# Side-chain substitutions in a nanobody against phosphoribosylglycinamide formyltransferase

The target is phosphoribosylglycinamide formyltransferase.

Target sequence: MFNKNKKRIAVLVSGGGSNLQSIINNIEQGNLNCEISYVIADRECYGLERAEKHGIKNVLLDRKVLKEKLSDEISDILENDDKKTDYIVLAGYLSILSPEFIKKWSRKIINIHPSLLPKFGGKGMYGMNVHRAVIEAKETESGCTIHFVDTGVDTGEVILQMKVPVLSDDTPEILQKRVLEKEHVLLIEGIKKLLGK

Starting nanobody, numbered sequentially like the target: QVQLQESGGGLVQAGGSLRLSCAASGTLSNVIFMGWYRQAPGKERELVAGIFKDGDTNYADSVKGRFTISRDNAKNTVYLQMNSLKPEDTAVYYCAVYQRIISVRGTGKMYWGQGTQVTVSS

Here is the predicted structure of the unmutated complex.
Amino acid sequence: MFNKNKKRIAVLVSGGGSNLQSIINNIEQGNLNCEISYVIADRECYGLERAEKHGIKNVLLDRKVLKEKLSDEISDILENDDKKTDYIVLAGYLSILSPEFIKKWSRKIINIHPSLLPKFGGKGMYGMNVHRAVIEAKETESGCTIHFVDTGVDTGEVILQMKVPVLSDDTPEILQKRVLEKEHVLLIEGIKKLLGK
Amino acid sequence: QVQLQESGGGLVQAGGSLRLSCAASGTLSNVIFMGWYRQAPGKERELVAGIFKDGDTNYADSVKGRFTISRDNAKNTVYLQMNSLKPEDTAVYYCAVYQRIISVRGTGKMYWGQGTQVTVSS
Repeated sequence: MFNKNKKRIAVLVSGGGSNLQSIINNIEQGNLNCEISYVIADRECYGLERAEKHGIKNVLLDRKVLKEKLSDEISDILENDDKKTDYIVLAGYLSILSPEFIKKWSRKIINIHPSLLPKFGGKGMYGMNVHRAVIEAKETESGCTIHFVDTGVDTGEVILQMKVPVLSDDTPEILQKRVLEKEHVLLIEGIKKLLGK
Repeated sequence: QVQLQESGGGLVQAGGSLRLSCAASGTLSNVIFMGWYRQAPGKERELVAGIFKDGDTNYADSVKGRFTISRDNAKNTVYLQMNSLKPEDTAVYYCAVYQRIISVRGTGKMYWGQGTQVTVSS
């Protein structure tokens, strides 16, 4: 309670935004001491509606128009605000960040991935594909990973992991729900660690 | 509110040329992209050519080398020079402007012209 300068995070989304909602809830409950500077989406998605309902600045940047310029526009939004954004959180963001963007925000971008990285990461390993692959490989454990974003796909330094059991009767959908519950918790802990707690 | 005024369409023989023009007016801030799309009957609207605020251009493969996009920033006007026209270029051509509007609910918003018919006869 001795530092009055709140850190600011931008949250990037492409979908339903349940991880974003976990961040919002924890800020509002006083469990997470930061503010959301922007919610930025690369497509129409429910994550934008979540931000809107909570009075959080939110921006839609159409990936189909901007393509490789998408990262430049995100950078422009964050840099043209007098109030600095300190960190960037990828919460189901599916577009590729440019190498120049990643370099500019070196060690300030984190992602949450629904597997125990380095397992089940890389090209094509997103969403249900991850959980399907885990079940097909007959793994007994899965989980989620918070990591820094670098120029590789899911290859940045791991910050935190949380394990989830894989049950014999799991469908990919059932496993996904179990992992997602842990993602909501782990993401808050990852952000706290990033903020220096 | 952005208004787009298109001109330059019409009927032309194959191998000919047309120059489309689109003047943008109204509340223009943070224009990221200006461009031309086209839609032939029964087909989806497709990007033809676009120009980003940094000057980079993008062209559909079917028009590369034949069409040239340019703009006049002082007039907020974008041009499409269409050379070596083919019957398959026949379509309604739409001017488009994509700009970023920042508020509590911000958006990159695409504004569309009414369209101008280009008909290329064989």

All structures and binding outcomes here are computational predictions, not measurements.

## 1. Glycine 108 to glutamate

The nanobody's Gly108, in CDR3, hydrogen-bonds backbone to backbone with the target's Leu60. With glutamate here, predicted affinity decreases, and the starting sequence remains the working design. Glu108 holds no steady contact, perhaps because a side chain hinders the close approach of the two backbones.

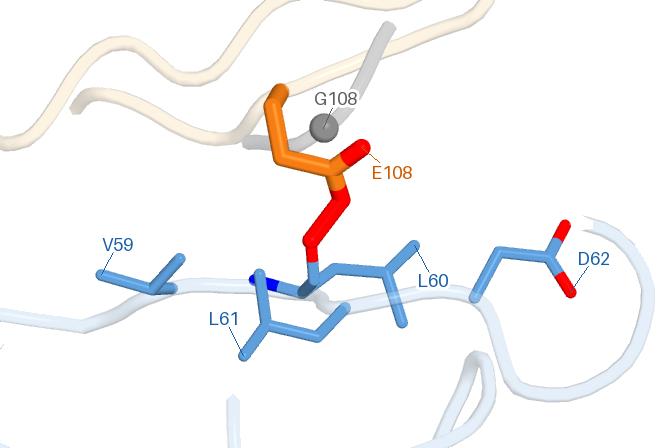
Glycine 108 to glutamate near Val59, Leu60, Leu61 and Asp62, with the old side chain in gray, the new one in orange and target residues in blue. Dashes in these pictures mark polar contacts in a single prediction; the text goes by what most predictions agree on, which may be fewer bonds.

## 2. Tyrosine 98 to arginine

Tyr98 in CDR3 hydrogen-bonds to the backbone of the target's Asp62 and rests against Asp62, Val65 and Leu66. The arginine variant scores far below the working design. The model cannot place it confidently, which suggests that a flexible, charged chain is a poor replacement for the ring on this partly hydrophobic patch.

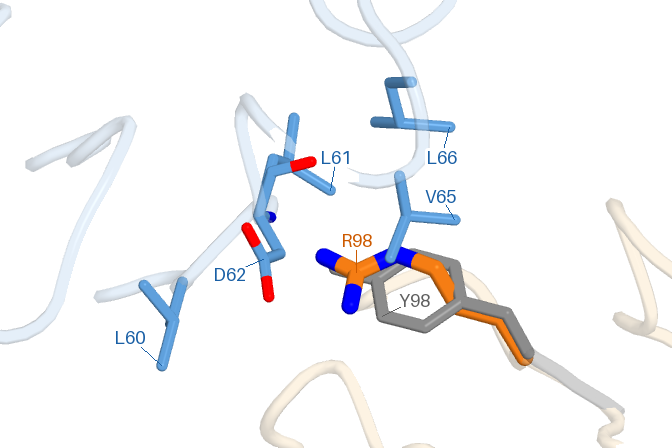
Tyrosine 98 to arginine, overlaid on the earlier pose, with target Leu60, Leu61, Asp62, Val65 and Leu66.

## 3. Aspartate 54 to asparagine

Asp54 in CDR2 forms a salt bridge with the target's Lys69 but also lies near the like-charged Asp72. Predicted binding is reduced with asparagine. The neutral amide only grazes Lys69, so the lost attraction seems to outweigh any relief from repulsion.

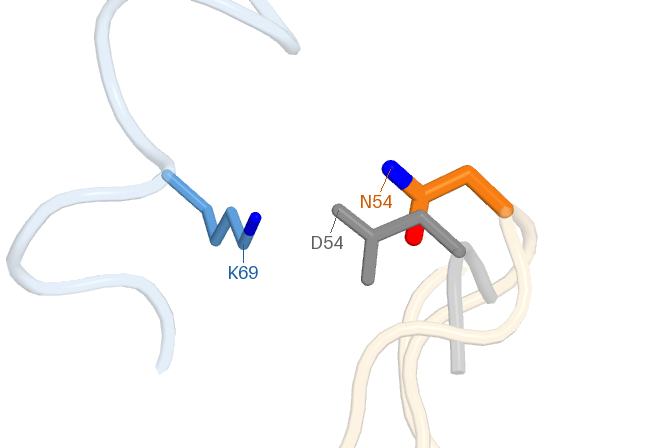
Aspartate 54 to asparagine beside the target's Lys69.

## 4. Isoleucine 32 to tyrosine

In CDR1, Ile32 sits against the target's Leu66 and Glu73. Tyrosine at this position underperforms badly in silico. No reliable binding pose emerges, possibly because the ring is too large for the space.

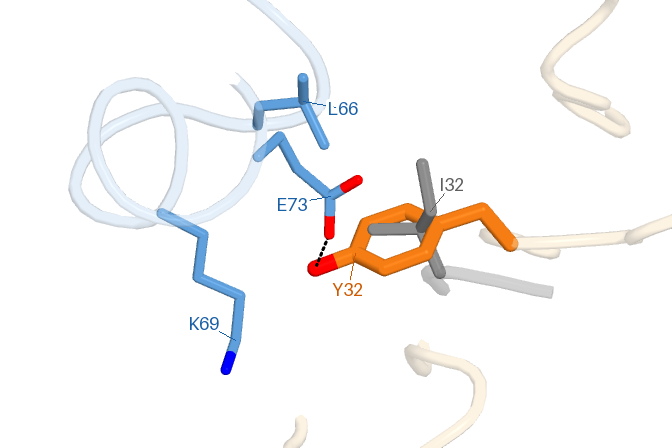
Isoleucine 32 to tyrosine among target Leu66, Lys69 and Glu73.

## 5. Glycine 108 to valine

This substitution puts a branched hydrocarbon on the CDR3 residue whose backbone pairs with the target's Leu60. The variant ranks lower than the working design, and its placement is uncertain. Since charged and nonpolar replacements both lose ground, glycine's small size or backbone freedom probably matters.

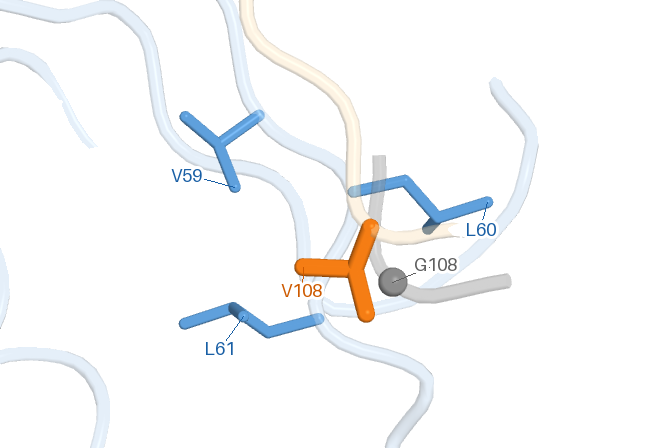
Glycine 108 to valine next to target Val59, Leu60 and Leu61.

## 6. Tyrosine 98 to tryptophan

Tryptophan offers a larger aromatic ring where Tyr98 meets the target's Asp62, Val65 and Leu66. Predicted affinity decreases sharply, and the model finds no convincing pose. Aromatic character alone appears insufficient, and the site may need tyrosine's particular shape and hydroxyl group.

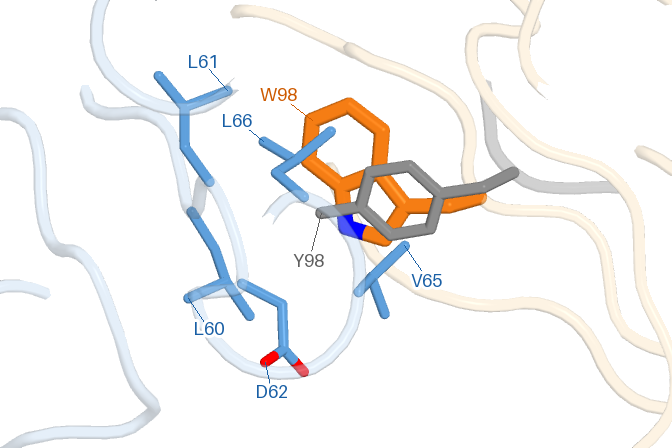
Tyrosine 98 to tryptophan with target Leu60, Leu61, Asp62, Val65 and Leu66.

## 7. Glycine 106 to leucine

Gly106 in CDR3 makes backbone hydrogen bonds with Asn58 and Leu60, along a strand of the target. With leucine, the design scores far lower. The complex is too uncertain to read contacts from, though leucine's bulk may disturb the backbone pairing.

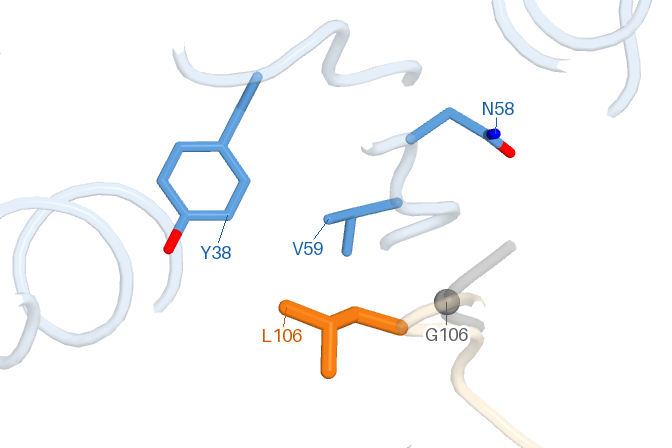
Glycine 106 to leucine near target Tyr38, Asn58 and Val59.

## 8. Phenylalanine 52 to leucine

The ring of Phe52, in CDR2, lies against the target's Leu66 and Lys69. Predicted binding is greatly reduced with leucine, and no trustworthy pose remains. Leucine is also hydrophobic, but it may cover these side chains less well than a broad, flat ring.

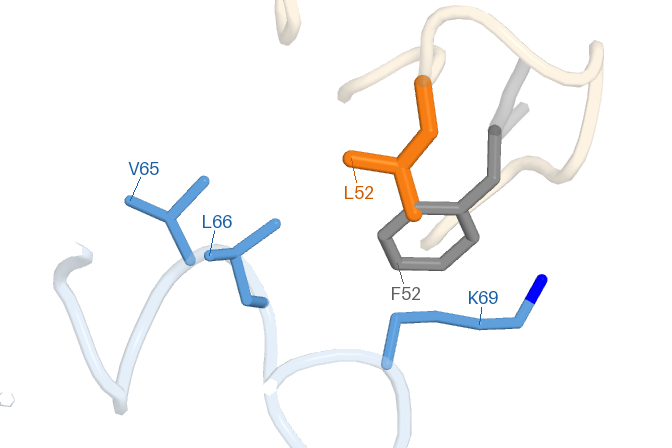
Phenylalanine 52 to leucine facing target Val65, Leu66 and Lys69.

## 9. Valine 104 to tryptophan

Val104 in CDR3 touches the target's Gly55 and hydrogen-bonds to Asn58 through its backbone. Tryptophan leaves predicted binding essentially unchanged, so the working design keeps valine. Trp104 merely brushes Glu52 and Asn58 on the target, while the nanobody's Tyr98 gains a hydrogen bond to the backbone of target Leu60. The position seems to have room for bulk but little use for it.

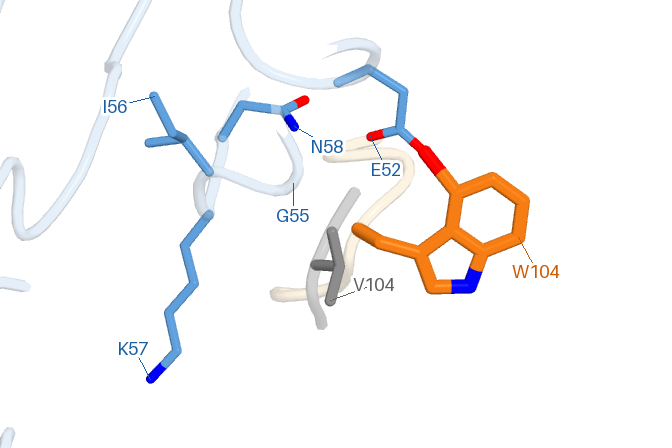
Valine 104 to tryptophan near target Glu52, Gly55, Ile56, Lys57 and Asn58.

## 10. Glycine 106 to valine

Valine is shorter than the leucine tried earlier at Gly106, whose backbone pairs with the target's Asn58 and Leu60. This variant ranks about level with the working design and is not adopted. Val106 preserves the pairing and adds contact with target Val59. A compact side chain apparently fits, although the extra packing brings no net gain.

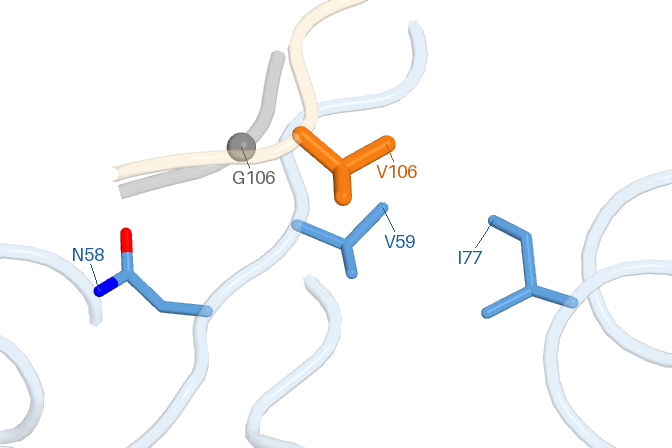
Glycine 106 to valine beside target Asn58, Val59 and Ile77.

## 11. Lysine 53 to arginine

Lys53 in CDR2 forms salt bridges with Glu73 and Asp76 on a target helix. With arginine, predicted affinity increases substantially, and this variant becomes the working design.

Arg53 keeps the same partners, and its flat guanidinium group may engage their carboxylates better than lysine's single amine. CDR3 contacts shift as well. Ile102 gains packing against the target's Tyr38 and Ile77, and Tyr98 gains a hydrogen bond to the Leu60 backbone while losing touch with Leu66. Arg105 loses its salt bridge to target Glu49, and Gly106 pairs less fully with the target strand. The benefit may therefore extend beyond position 53 itself.

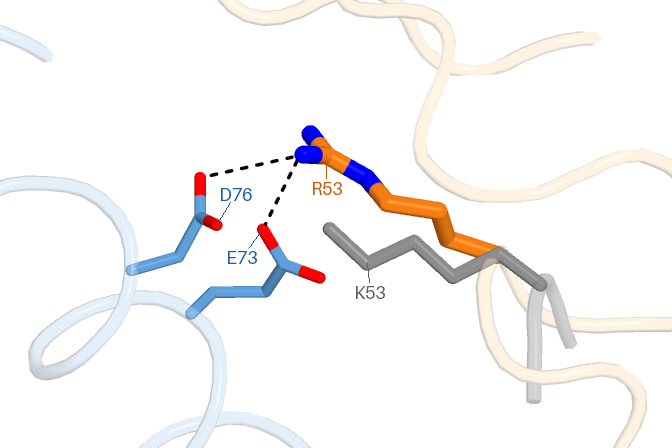
Lysine 53 to arginine opposite target Glu73 and Asp76.

## 12. Isoleucine 102 to glutamate

In the working design, now carrying Arg53, Ile102 of CDR3 nestles against the target's Tyr38, Lys57, Val59 and Ile77. Glutamate here scores far below isoleucine. Glu102 finds no stable partner, and the nanobody's Ser103 loses its backbone pairing with target Asn58. Despite Lys57, this patch is largely nonpolar and probably disfavors a carboxylate.

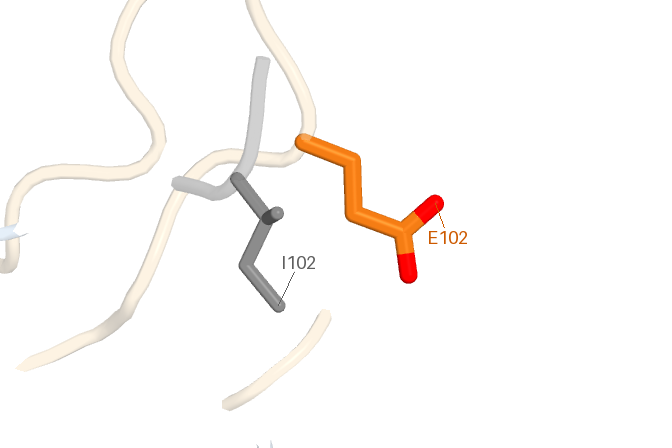
Isoleucine 102 to glutamate, with the earlier nanobody overlaid on the new pose and no target residue near enough to draw.

## 13. Arginine 53 to tyrosine

This trial places a neutral aromatic residue where Arg53 bridges the target's Glu73 and Asp76. The variant ranks much lower and cannot be positioned with confidence. Both lysine and arginine form salt bridges here, so the missing positive charge is the likeliest cause.

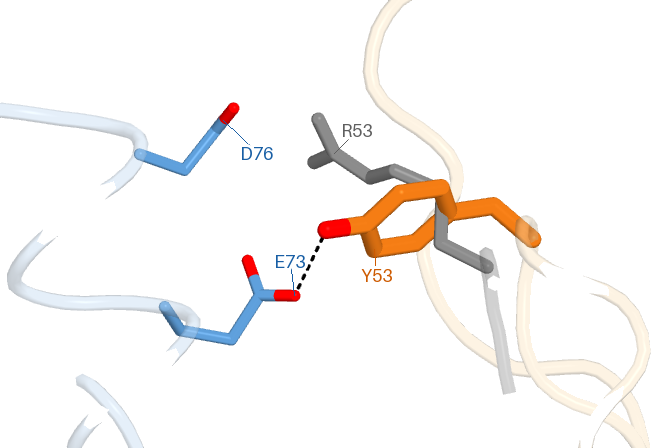
Arginine 53 to tyrosine by target Glu73 and Asp76.

## 14. Glycine 106 to glutamine

In the working design, Gly106 of CDR3 has a backbone hydrogen bond to the target's Asn58. Predicted binding is strongly reduced with glutamine. Gln106 makes no lasting contact, and the neighboring Arg105 loses its salt bridge with target Glu52. As with leucine, a side chain longer than valine's may unsettle the loop.

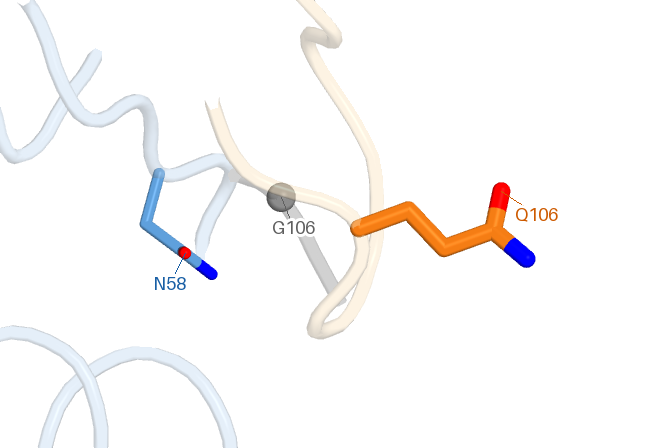
Glycine 106 to glutamine near the target's Asn58.

## 15. Phenylalanine 33 to alanine

Phe33 in CDR1 leans on the target's Val65. The alanine variant underperforms the working design in silico by a wide margin. Ala33 has no consistent target contact, and CDR3 gains some backbone hydrogen bonds while losing others. The ring probably supplies hydrophobic packing and may also help position CDR3.

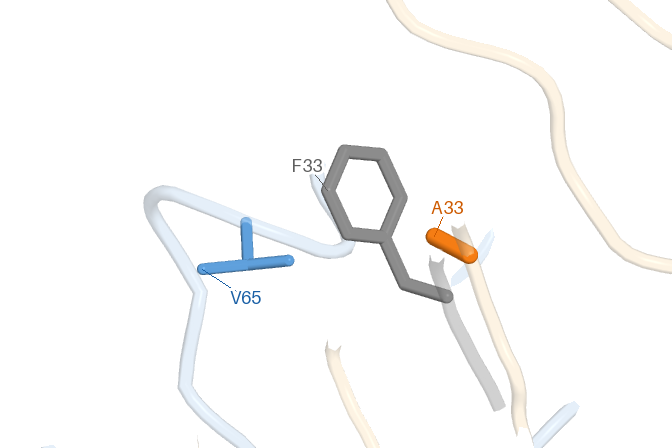
Phenylalanine 33 to alanine beside the target's Val65.

## 16. Glycine 106 to methionine

Methionine brings a long, flexible, nonpolar chain to Gly106, which hydrogen-bonds to the target's Asn58. Predicted affinity decreases, so glycine stays.

Met106 pairs with the target backbone at Asn58 and Leu60 and packs against Val59 and Ile77. Elsewhere, however, the nanobody's Ile32 loses target Leu66, Ile102 loses Tyr38, and Tyr98 loses its bond to Leu60. Other contacts also form, so the balance is hard to read, but a better-connected residue does not guarantee a better design.

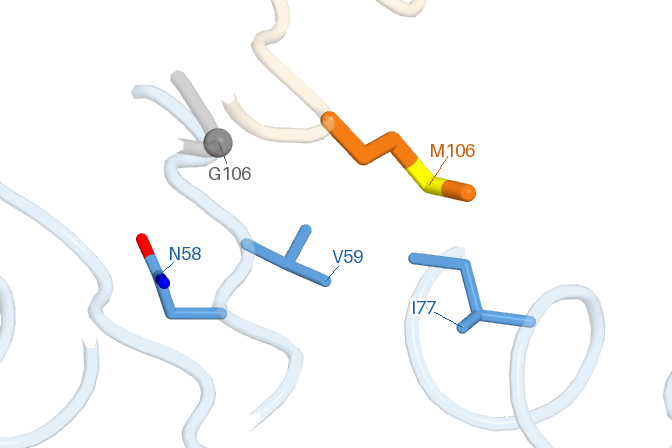
Glycine 106 to methionine with target Asn58, Val59 and Ile77.

## 17. Isoleucine 32 to leucine

Leucine matches the size of Ile32, the CDR1 residue touching the target's Leu66 and Glu73, but branches farther from the backbone. Predicted binding is improved, and the substitution joins Arg53 in the working design. Leu32 touches the same residues, while the nanobody's Arg100 gains contact with target Val59 and loses its salt bridge to Glu73. These contacts do not clearly explain the gain, though a subtly better fit is plausible.

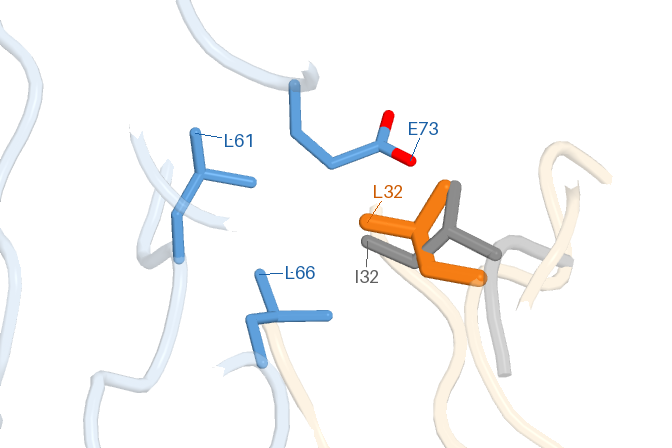
Isoleucine 32 to leucine near target Leu61, Leu66 and Glu73.

## The resulting design

The best design combines lysine 53 to arginine with isoleucine 32 to leucine. It ranks far above the starting nanobody, with a confidently predicted interface.

Final sequence: QVQLQESGGGLVQAGGSLRLSCAASGTLSNVLFMGWYRQAPGKERELVAGIFRDGDTNYADSVKGRFTISRDNAKNTVYLQMNSLKPEDTAVYYCAVYQRIISVRGTGKMYWGQGTQVTVSS

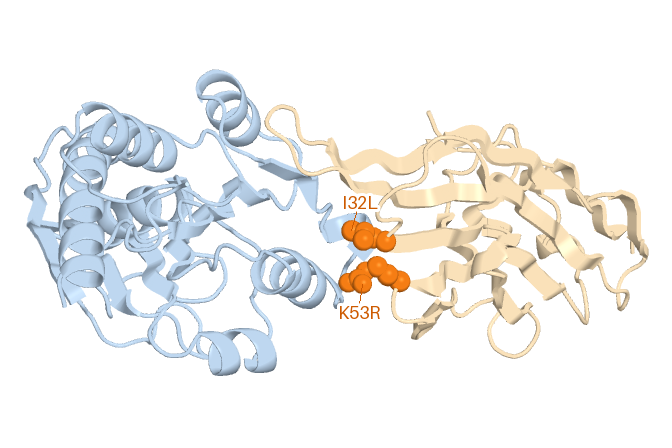
The final complex, with the target in pale blue, the nanobody in pale orange and the substituted side chains as orange spheres.

## What this target wants from a binder

Around the target's Val65 and Leu66, the predictions favor closely matched hydrophobic side chains on the nanobody: leucine at 32, phenylalanine at 33 and 52, and tyrosine at 98, which also hydrogen-bonds to the target backbone. They favor the nonpolar Ile102 against the target's Tyr38, Val59 and Ile77.

They also favor complementary charges from CDR2, with arginine at 53 facing the target's Glu73 and Asp76, and aspartate at 54 facing Lys69. The nanobody's Asp56, Arg100 and Arg105 add modelled salt bridges, though no trial tests them.

Along the target's Asn58 to Leu60, the predictions favor a close approach by the CDR3 backbone, with glycine at 108 and glycine or, in the starting design, valine at 106. Position 104 tolerates tryptophan without benefit. The changes to avoid are longer side chains at 106, loss of charge at 53 or 54, a carboxylate at 102, a bulky ring at 32, and the tested replacements of the rings at 33, 52 and 98.